Antibody substitutions against a lipocalin-like protein

The target is a lipocalin-like domain-containing protein from Hyphomicrobiales: MARVSTFAKAFAGRWRIVEMDNWDNDVLDLVEEAHLTFQGTADGEIAFVALKGFLDVRYGARDGSACAEFSWEGQDESDPVCGRGWAALGSAGRLVGHIYVHNGDDSGFVCERD

The starting antibody Fv, numbered sequentially along each chain: VH: QVQLQQSGAELVKPGASVKLSCKASGYDLDILAIYWVKQRPGQGLEWIGEIWLKKGRTNFNEKFKSKATLTVDKSSSTAYMQLSSLTSEDSAVYYCTRNSFQPYWGQGTLVTVSA VL: DIQMTQSPASLSVSVGETVTITCRASENINDDLAWYQQKQGKSPQLLVYAADNLADGVPSRFSGSGSGTQYSLKINSLQSEDFGSYYCQHSYTAPVTFGGGTKLEIK

The two are predicted to dock like this:
Amino acid sequence: MARVSTFAKAFAGRWRIVEMDNWDNDVLDLVEEAHLTFQGTADGEIAFVALKGFLDVRYGARDGSACAEFSWEGQDESDPVCGRGWAALGSAGRLVGHIYVHNGDDSGFVCERD
Amino acid sequence: QVQLQQSGAELVKPGASVKLSCKASGYDLDILAIYWVKQRPGQGLEWIGEIWLKKGRTNFNEKFKSKATLTVDKSSSTAYMQLSSLTSEDSAVYYCTRNSFQPYWGQGTLVTVSA
Amino acid sequence: DIQMTQSPASLSVSVGETVTITCRASENINDDLAWYQQKQGKSPQLLVYAADNLADGVPSRFSGSGSGTQYSLKINSLQSEDFGSYYCQHSYTAPVTFGGGTKLEIK
Repeated sequence: MARVSTFAKAFAGRWRIVEMDNWDNDVLDLVEEAHLTFQGTADGEIAFVALKGFLDVRYGARDGSACAEFSWEGQDESDPVCGRGWAALGSAGRLVGHIYVHNGDDSGFVCERD
Repeated sequence: QVQLQQSGAELVKPGASVKLSCKASGYDLDILAIYWVKQRPGQGLEWIGEIWLKKGRTNFNEKFKSKATLTVDKSSSTAYMQLSSLTSEDSAVYYCTRNSFQPYWGQGTLVTVSA
Repeated sequence: DIQMTQSPASLSVSVGETVTITCRASENINDDLAWYQQKQGKSPQLLVYAADNLADGVPSRFSGSGSGTQYSLKINSLQSEDFGSYYCQHSYTAPVTFGGGTKLEIK
């Protein structure tokens, strides 16, 4: 559990989504500024385009990199949606990851810490 | 076994270019970024920039943006750094390392710029 | 850019002594701080990550502490193999920066 709290701290806070594989940058901030936010030991939020989801996060290490694996549920506009994803912590204030919509699309993403 | 293996020492003339390599083994390439560090003799460490091996995305220290070019060959899991327009200020040991909580460092490549 | 101010720049001590090296960041780096040891002619070796976590294989006489902008590396009961250079590093934002280093020499 000590390693889990260390990894949670490394991800903690708001990360701006600056690129996704499946959406052009000019639509990422359609409803609100696109972000991936980690909070506490298991909570978080993701928002991009018209999608908003709340995360259930499990932290760990993968090949020496800090990794957050999560499930999420929320809405795409008014439609209920859910799925899964992961993020890996880079250096210099960057994350890379992937989000999967259940029975739907998936996309890679890149985040920067402000 | 996890390793970063760097190319051998280089002796080059001012104004030339040099291309250094850093081969990664035992890593998950989807999450691997390699970053490069310069150390001049008797001096500290300077971060040059990084490259993410999966998509070749880069991020640079502005100080080195015009000096260094970072590339990747995914099929061989090898990151490259090209240093252009070499001067004596570029004589240094160059390390590659990975982004992680527990980074592994390459052994370093000595570049000597001499007329 | 976040500047890392490391002190002292050099230190001459005897085997068995206890040493503290400090590193101050110009802004909050949220414990994203590593400590490295470098022997002459060798690559840096990680001692501590995330401010206070010992890397694998590092002796327990090393410890890291601090938060926010103030961080320390402590070496209890110095051994002869502990002499060399020490650097702090943050990777909280680009660019990654290092402290200026501390050269630890035998008295």

All structures and binding effects described here are predicted by computation, not measured.

Q: Heavy-chain F101 packs against target F7 and shares a backbone hydrogen bond with target G64. What does F101N do?

A: Predicted affinity decreases, so the starting sequence remains the working design. The pose shifts, and N101 only grazes target G64, S65, A66 and L89. A small polar amide probably cannot replace the ring against F7.

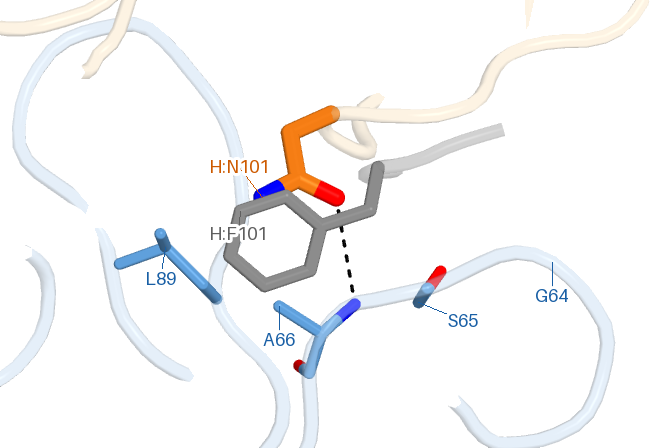
Heavy-chain F101N near target G64, S65, A66 and L89, with the old side chain gray (overlaid on the new pose), the new one orange and target residues blue. In every panel, a dashed line is a polar contact in that particular model; the text counts only contacts that most of the models share.

Q: Heavy-chain D28 lies against target D63 and forms a backbone hydrogen bond with it, despite their like charges. How does D28L fare?

A: It underperforms in silico and is dropped. L28 makes no lasting contact, and heavy-chain I31 loses target R62 and A88. Aspartate may position this loop well enough to outweigh the repulsion.

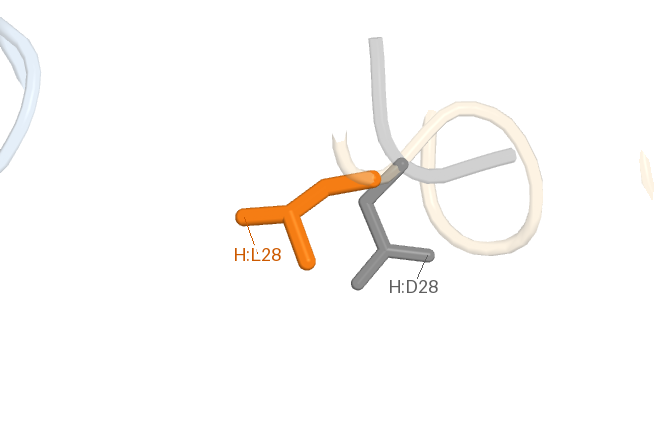
Heavy-chain D28L, with the old binder overlaid on the new pose and no target residue close enough to draw.

Q: Light-chain V96 packs on target A92. What happens with V96I?

A: Predicted affinity is about the same, and valine stays. I96 has no steady contact with the target, which suggests that this packing contributes little.

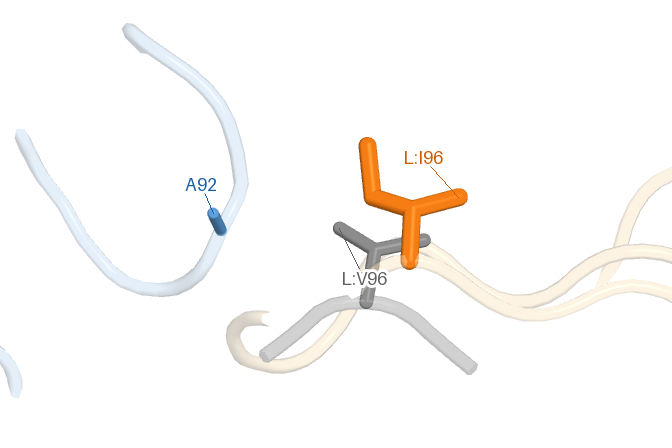
Light-chain V96I beside target A92.

Q: Heavy-chain S100 hydrogen-bonds to the backbone of target G64. What is the effect of S100A?

A: Predicted affinity increases, and S100A enters the working design. A100 only brushes G64, and a few neighboring contacts disappear, so the contacts do not explain the gain.

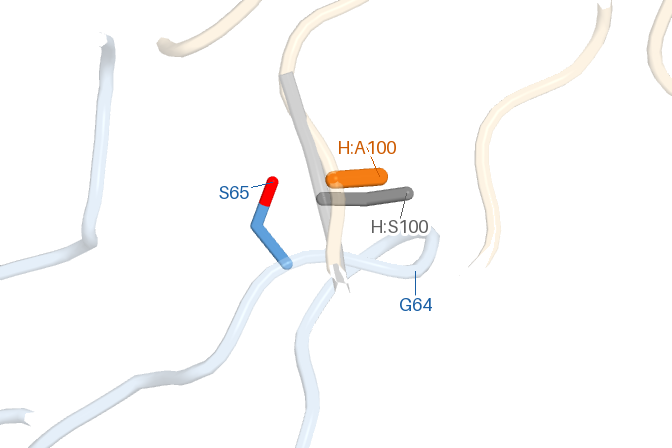
Heavy-chain S100A with target G64 and S65.

Q: Heavy-chain A33 scarcely reaches target G90. What does A33F change?

A: This design is a better predicted binder, so A33F is carried forward alongside S100A. F33 packs on target G90, S91 and V96, and heavy-chain K55 gains a salt bridge to target E19. The ring probably fills space over these small strand residues that alanine leaves empty.

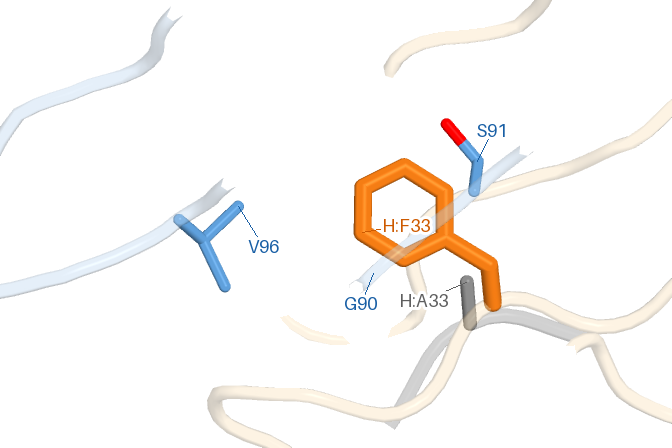
Heavy-chain A33F with target G90, S91 and V96.

Q: Light-chain Y92 packs on target R113 and makes backbone hydrogen bonds with it and target G93. How does Y92D compare?

A: The design is less likely to bind, by the model, and is set aside. D92 just skims target A92 and G93 and forms no salt bridge with R113. An aromatic surface apparently serves that arginine better than an opposite charge.

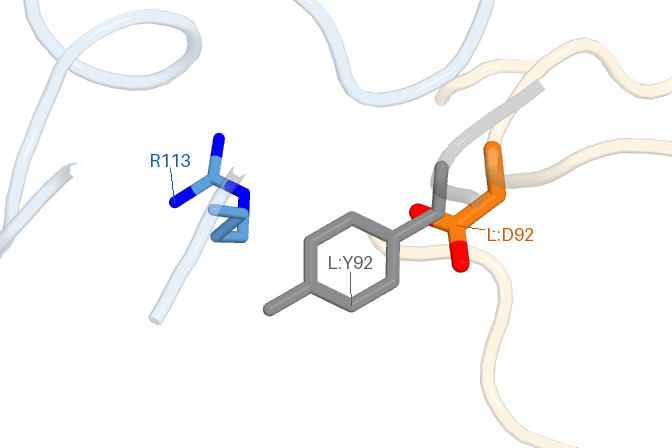
Light-chain Y92D beside target R113.

Q: In the working design, light-chain V96 now makes only faint contact with target A92. What about V96Y?

A: Predicted affinity decreases sharply, so valine is retained. Y96 packs on A92 and hydrogen-bonds to its backbone, but heavy-chain Y35 loses its own bond to that backbone. A site that accepts isoleucine may be too cramped for tyrosine.

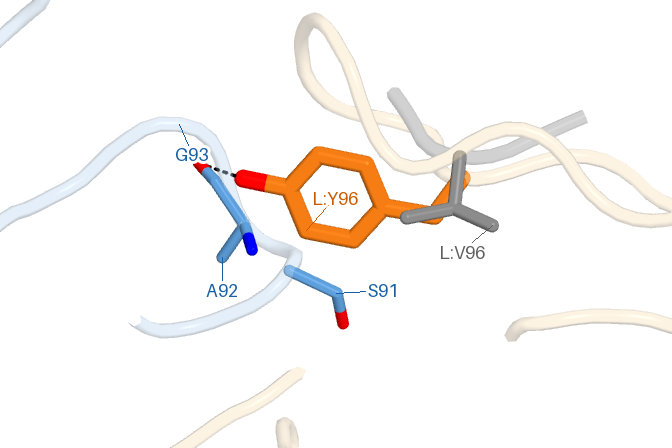
Light-chain V96Y with target S91, A92 and G93.

Q: Heavy-chain F101 now sits against target F7, A10 and A66. What follows from F101K?

A: The substitution is predicted to be damaging and is not kept. K101 still packs on F7, but no longer on the two alanines. A flexible, charged side chain probably suits this nonpolar patch poorly.

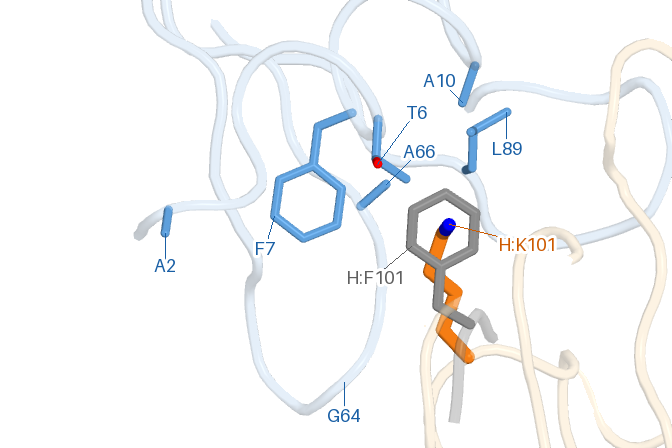
Heavy-chain F101K amid target residues including F7, A10 and A66.

Q: Light-chain N53 lightly touches target A2 and T6. How does N53H perform?

A: It is predicted to be tolerated, without advantage, and asparagine stays. H53 packs on T6 while light-chain Y49 loses target A2, perhaps an even trade.

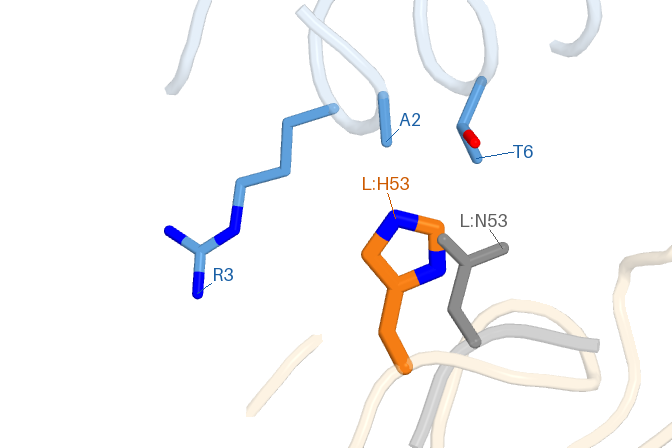
Light-chain N53H with target A2, R3 and T6.

Q: Heavy-chain R98 hydrogen-bonds to target S65 and the backbone of target D63. What does R98I do?

A: Predicted affinity hardly moves, and the working design is unchanged. I98 makes neither bond and only grazes D63, while heavy-chain A100 settles against target G64. The bonds may add little because water can satisfy the same groups.

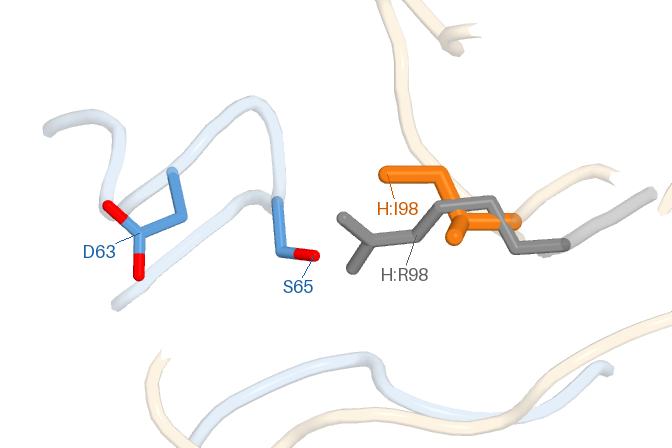
Heavy-chain R98I with target D63 and S65.

Q: Light-chain T93 is in slight contact with target A92 and G93. What comes of T93N?

A: The design performs about equally in silico, so threonine remains. N93 touches the same residues just as lightly, suggesting that neither polar side chain contributes much.

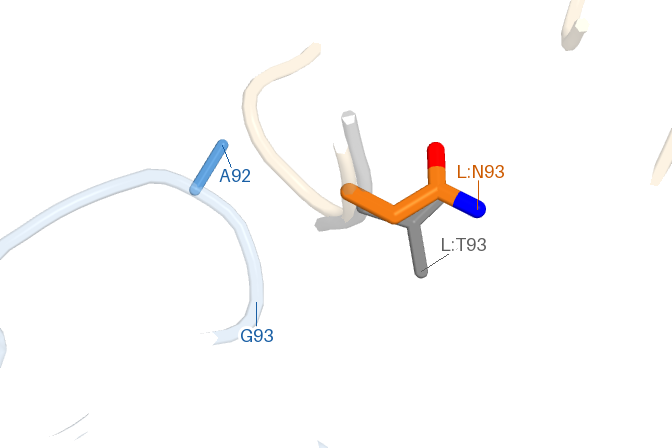
Light-chain T93N beside target A92 and G93.

Q: Light-chain Y49, a framework residue, packs on target A2 and hydrogen-bonds to its backbone. How does Y49R fare?

A: It is about as likely to bind, by the model, and is not adopted. R49 finds no steady partner, while heavy-chain Q102 gains contact with target G64. The hold on the target's N-terminus seems dispensable.

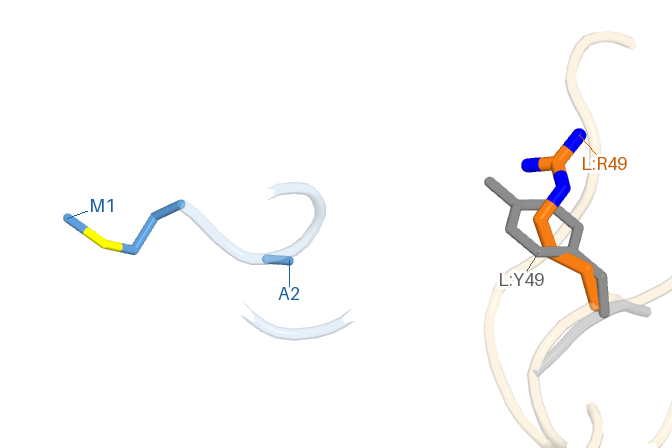
Light-chain Y49R near target M1 and A2.

Q: Heavy-chain F101 packs on target F7, A10 and A66. What is the result of F101Y?

A: Predicted affinity holds level, and phenylalanine stays. Y101 keeps F7, packs on target A61, G64 and S65, and shares a backbone hydrogen bond with G64. Set beside asparagine and lysine, this points to the aromatic ring as the useful feature.

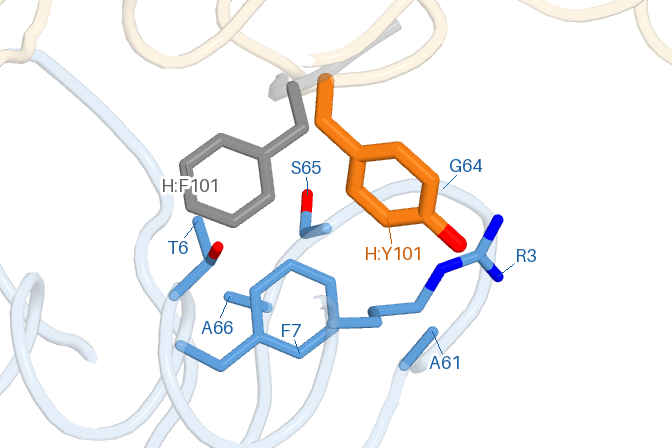
Heavy-chain F101Y amid target residues including F7, A61, G64 and S65.

Q: Heavy-chain F33 covers target G90, S91 and V96. What happens with F33S?

A: The design is a much poorer predicted binder and is discarded. S33 barely reaches S91. Heavy-chain Y35 loses its bond to target A92, and heavy-chain K55 its salt bridge to target E19. As with alanine, a small side chain probably leaves this surface uncovered.

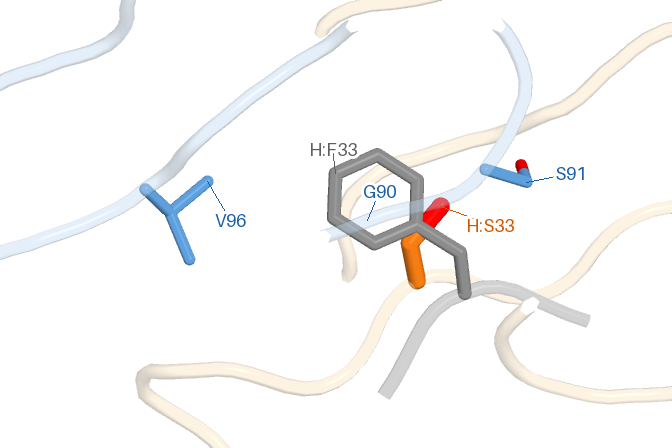
Heavy-chain F33S with target G90, S91 and V96.

Q: Light-chain S91 grazes target A92 and G93. What does S91A change?

A: The substitution is predicted to be neutral and is not carried forward. Alanine makes the same faint contacts, so the hydroxyl appears unnecessary.

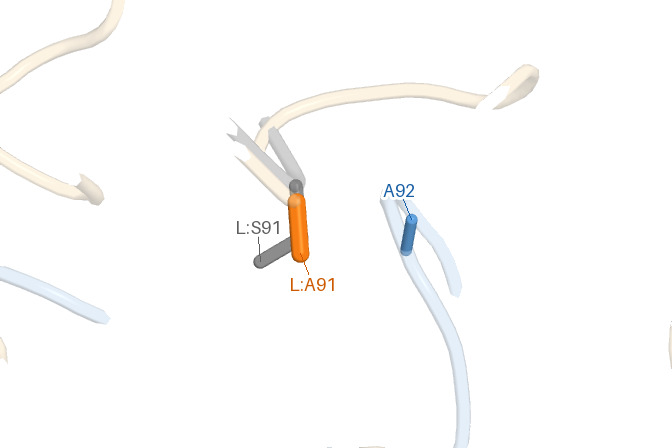
Light-chain S91A beside target A92.

Q: Heavy-chain N99 packs on target G90 and S91. How does N99T compare?

A: Predicted affinity is essentially unchanged, and asparagine is kept. T99 packs on S91 and hydrogen-bonds to the G90 backbone. Either compact polar residue seems to fit.

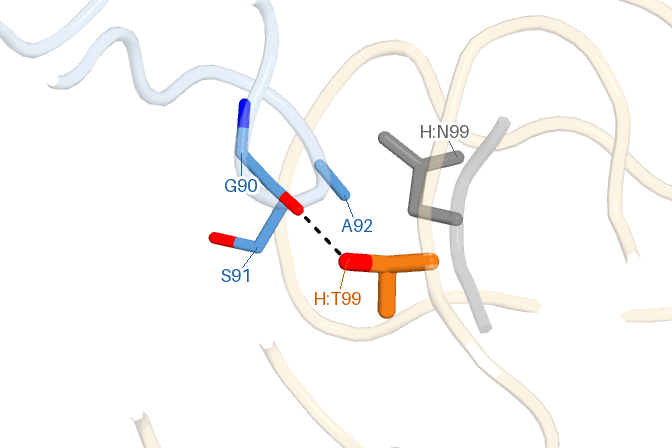
Heavy-chain N99T with target G90, S91 and A92.

Q: Light-chain Y92 makes backbone hydrogen bonds with target G93 and R113 and lies against that arginine. What is the effect of Y92P?

A: It underperforms badly in silico and is rejected. P92 has no lasting target contact, and heavy-chain Y35 loses its bond to target A92. Like aspartate, proline lacks the aromatic ring. It also has no backbone NH and may distort the loop, which could explain the larger loss.

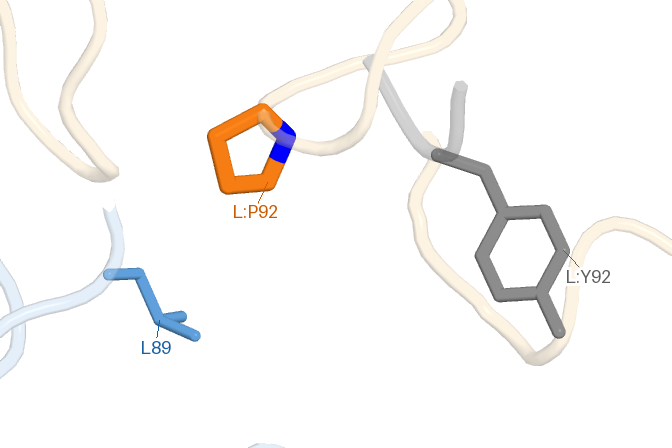
Light-chain Y92P near target L89, with the old binder overlaid on the new pose.

The best design carries heavy-chain S100A and A33F and outperforms the start in silico, with moderate confidence in its predicted interface: VH: QVQLQQSGAELVKPGASVKLSCKASGYDLDILFIYWVKQRPGQGLEWIGEIWLKKGRTNFNEKFKSKATLTVDKSSSTAYMQLSSLTSEDSAVYYCTRNAFQPYWGQGTLVTVSA VL: DIQMTQSPASLSVSVGETVTITCRASENINDDLAWYQQKQGKSPQLLVYAADNLADGVPSRFSGSGSGTQYSLKINSLQSEDFGSYYCQHSYTAPVTFGGGTKLEIK

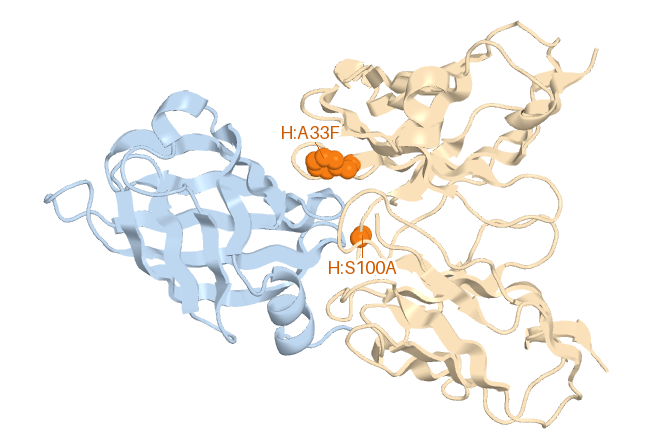
The final complex, with the target pale blue, the binder pale orange and the side chains that differ from the start as orange spheres.

For this target, the predictions favor aromatic side chains at three positions: phenylalanine at heavy-chain 33 over target G90, S91 and V96; phenylalanine or tyrosine at heavy-chain 101 against target F7; and tyrosine at light-chain 92 against target R113. They also prefer alanine to serine at heavy-chain 100, and aspartate to leucine at heavy-chain 28, which forms a salt bridge with target R62 in the final model. Heavy-chain K55 and R57 pair with the acidic patch at target E19 and D21, and light-chain D31 with target K9, though none of these is tested by substitution.

The predictions disfavor replacing those rings with small or charged residues, putting proline at light-chain 92, or enlarging light-chain 96 to tyrosine. Each of the steepest predicted losses also breaks the bond from heavy-chain Y35 to the backbone of target A92, so it may be worth preserving. Heavy-chain 98 and 99 and light-chain 49, 53, 91 and 93 each accept the substitution tried, with no predicted gain.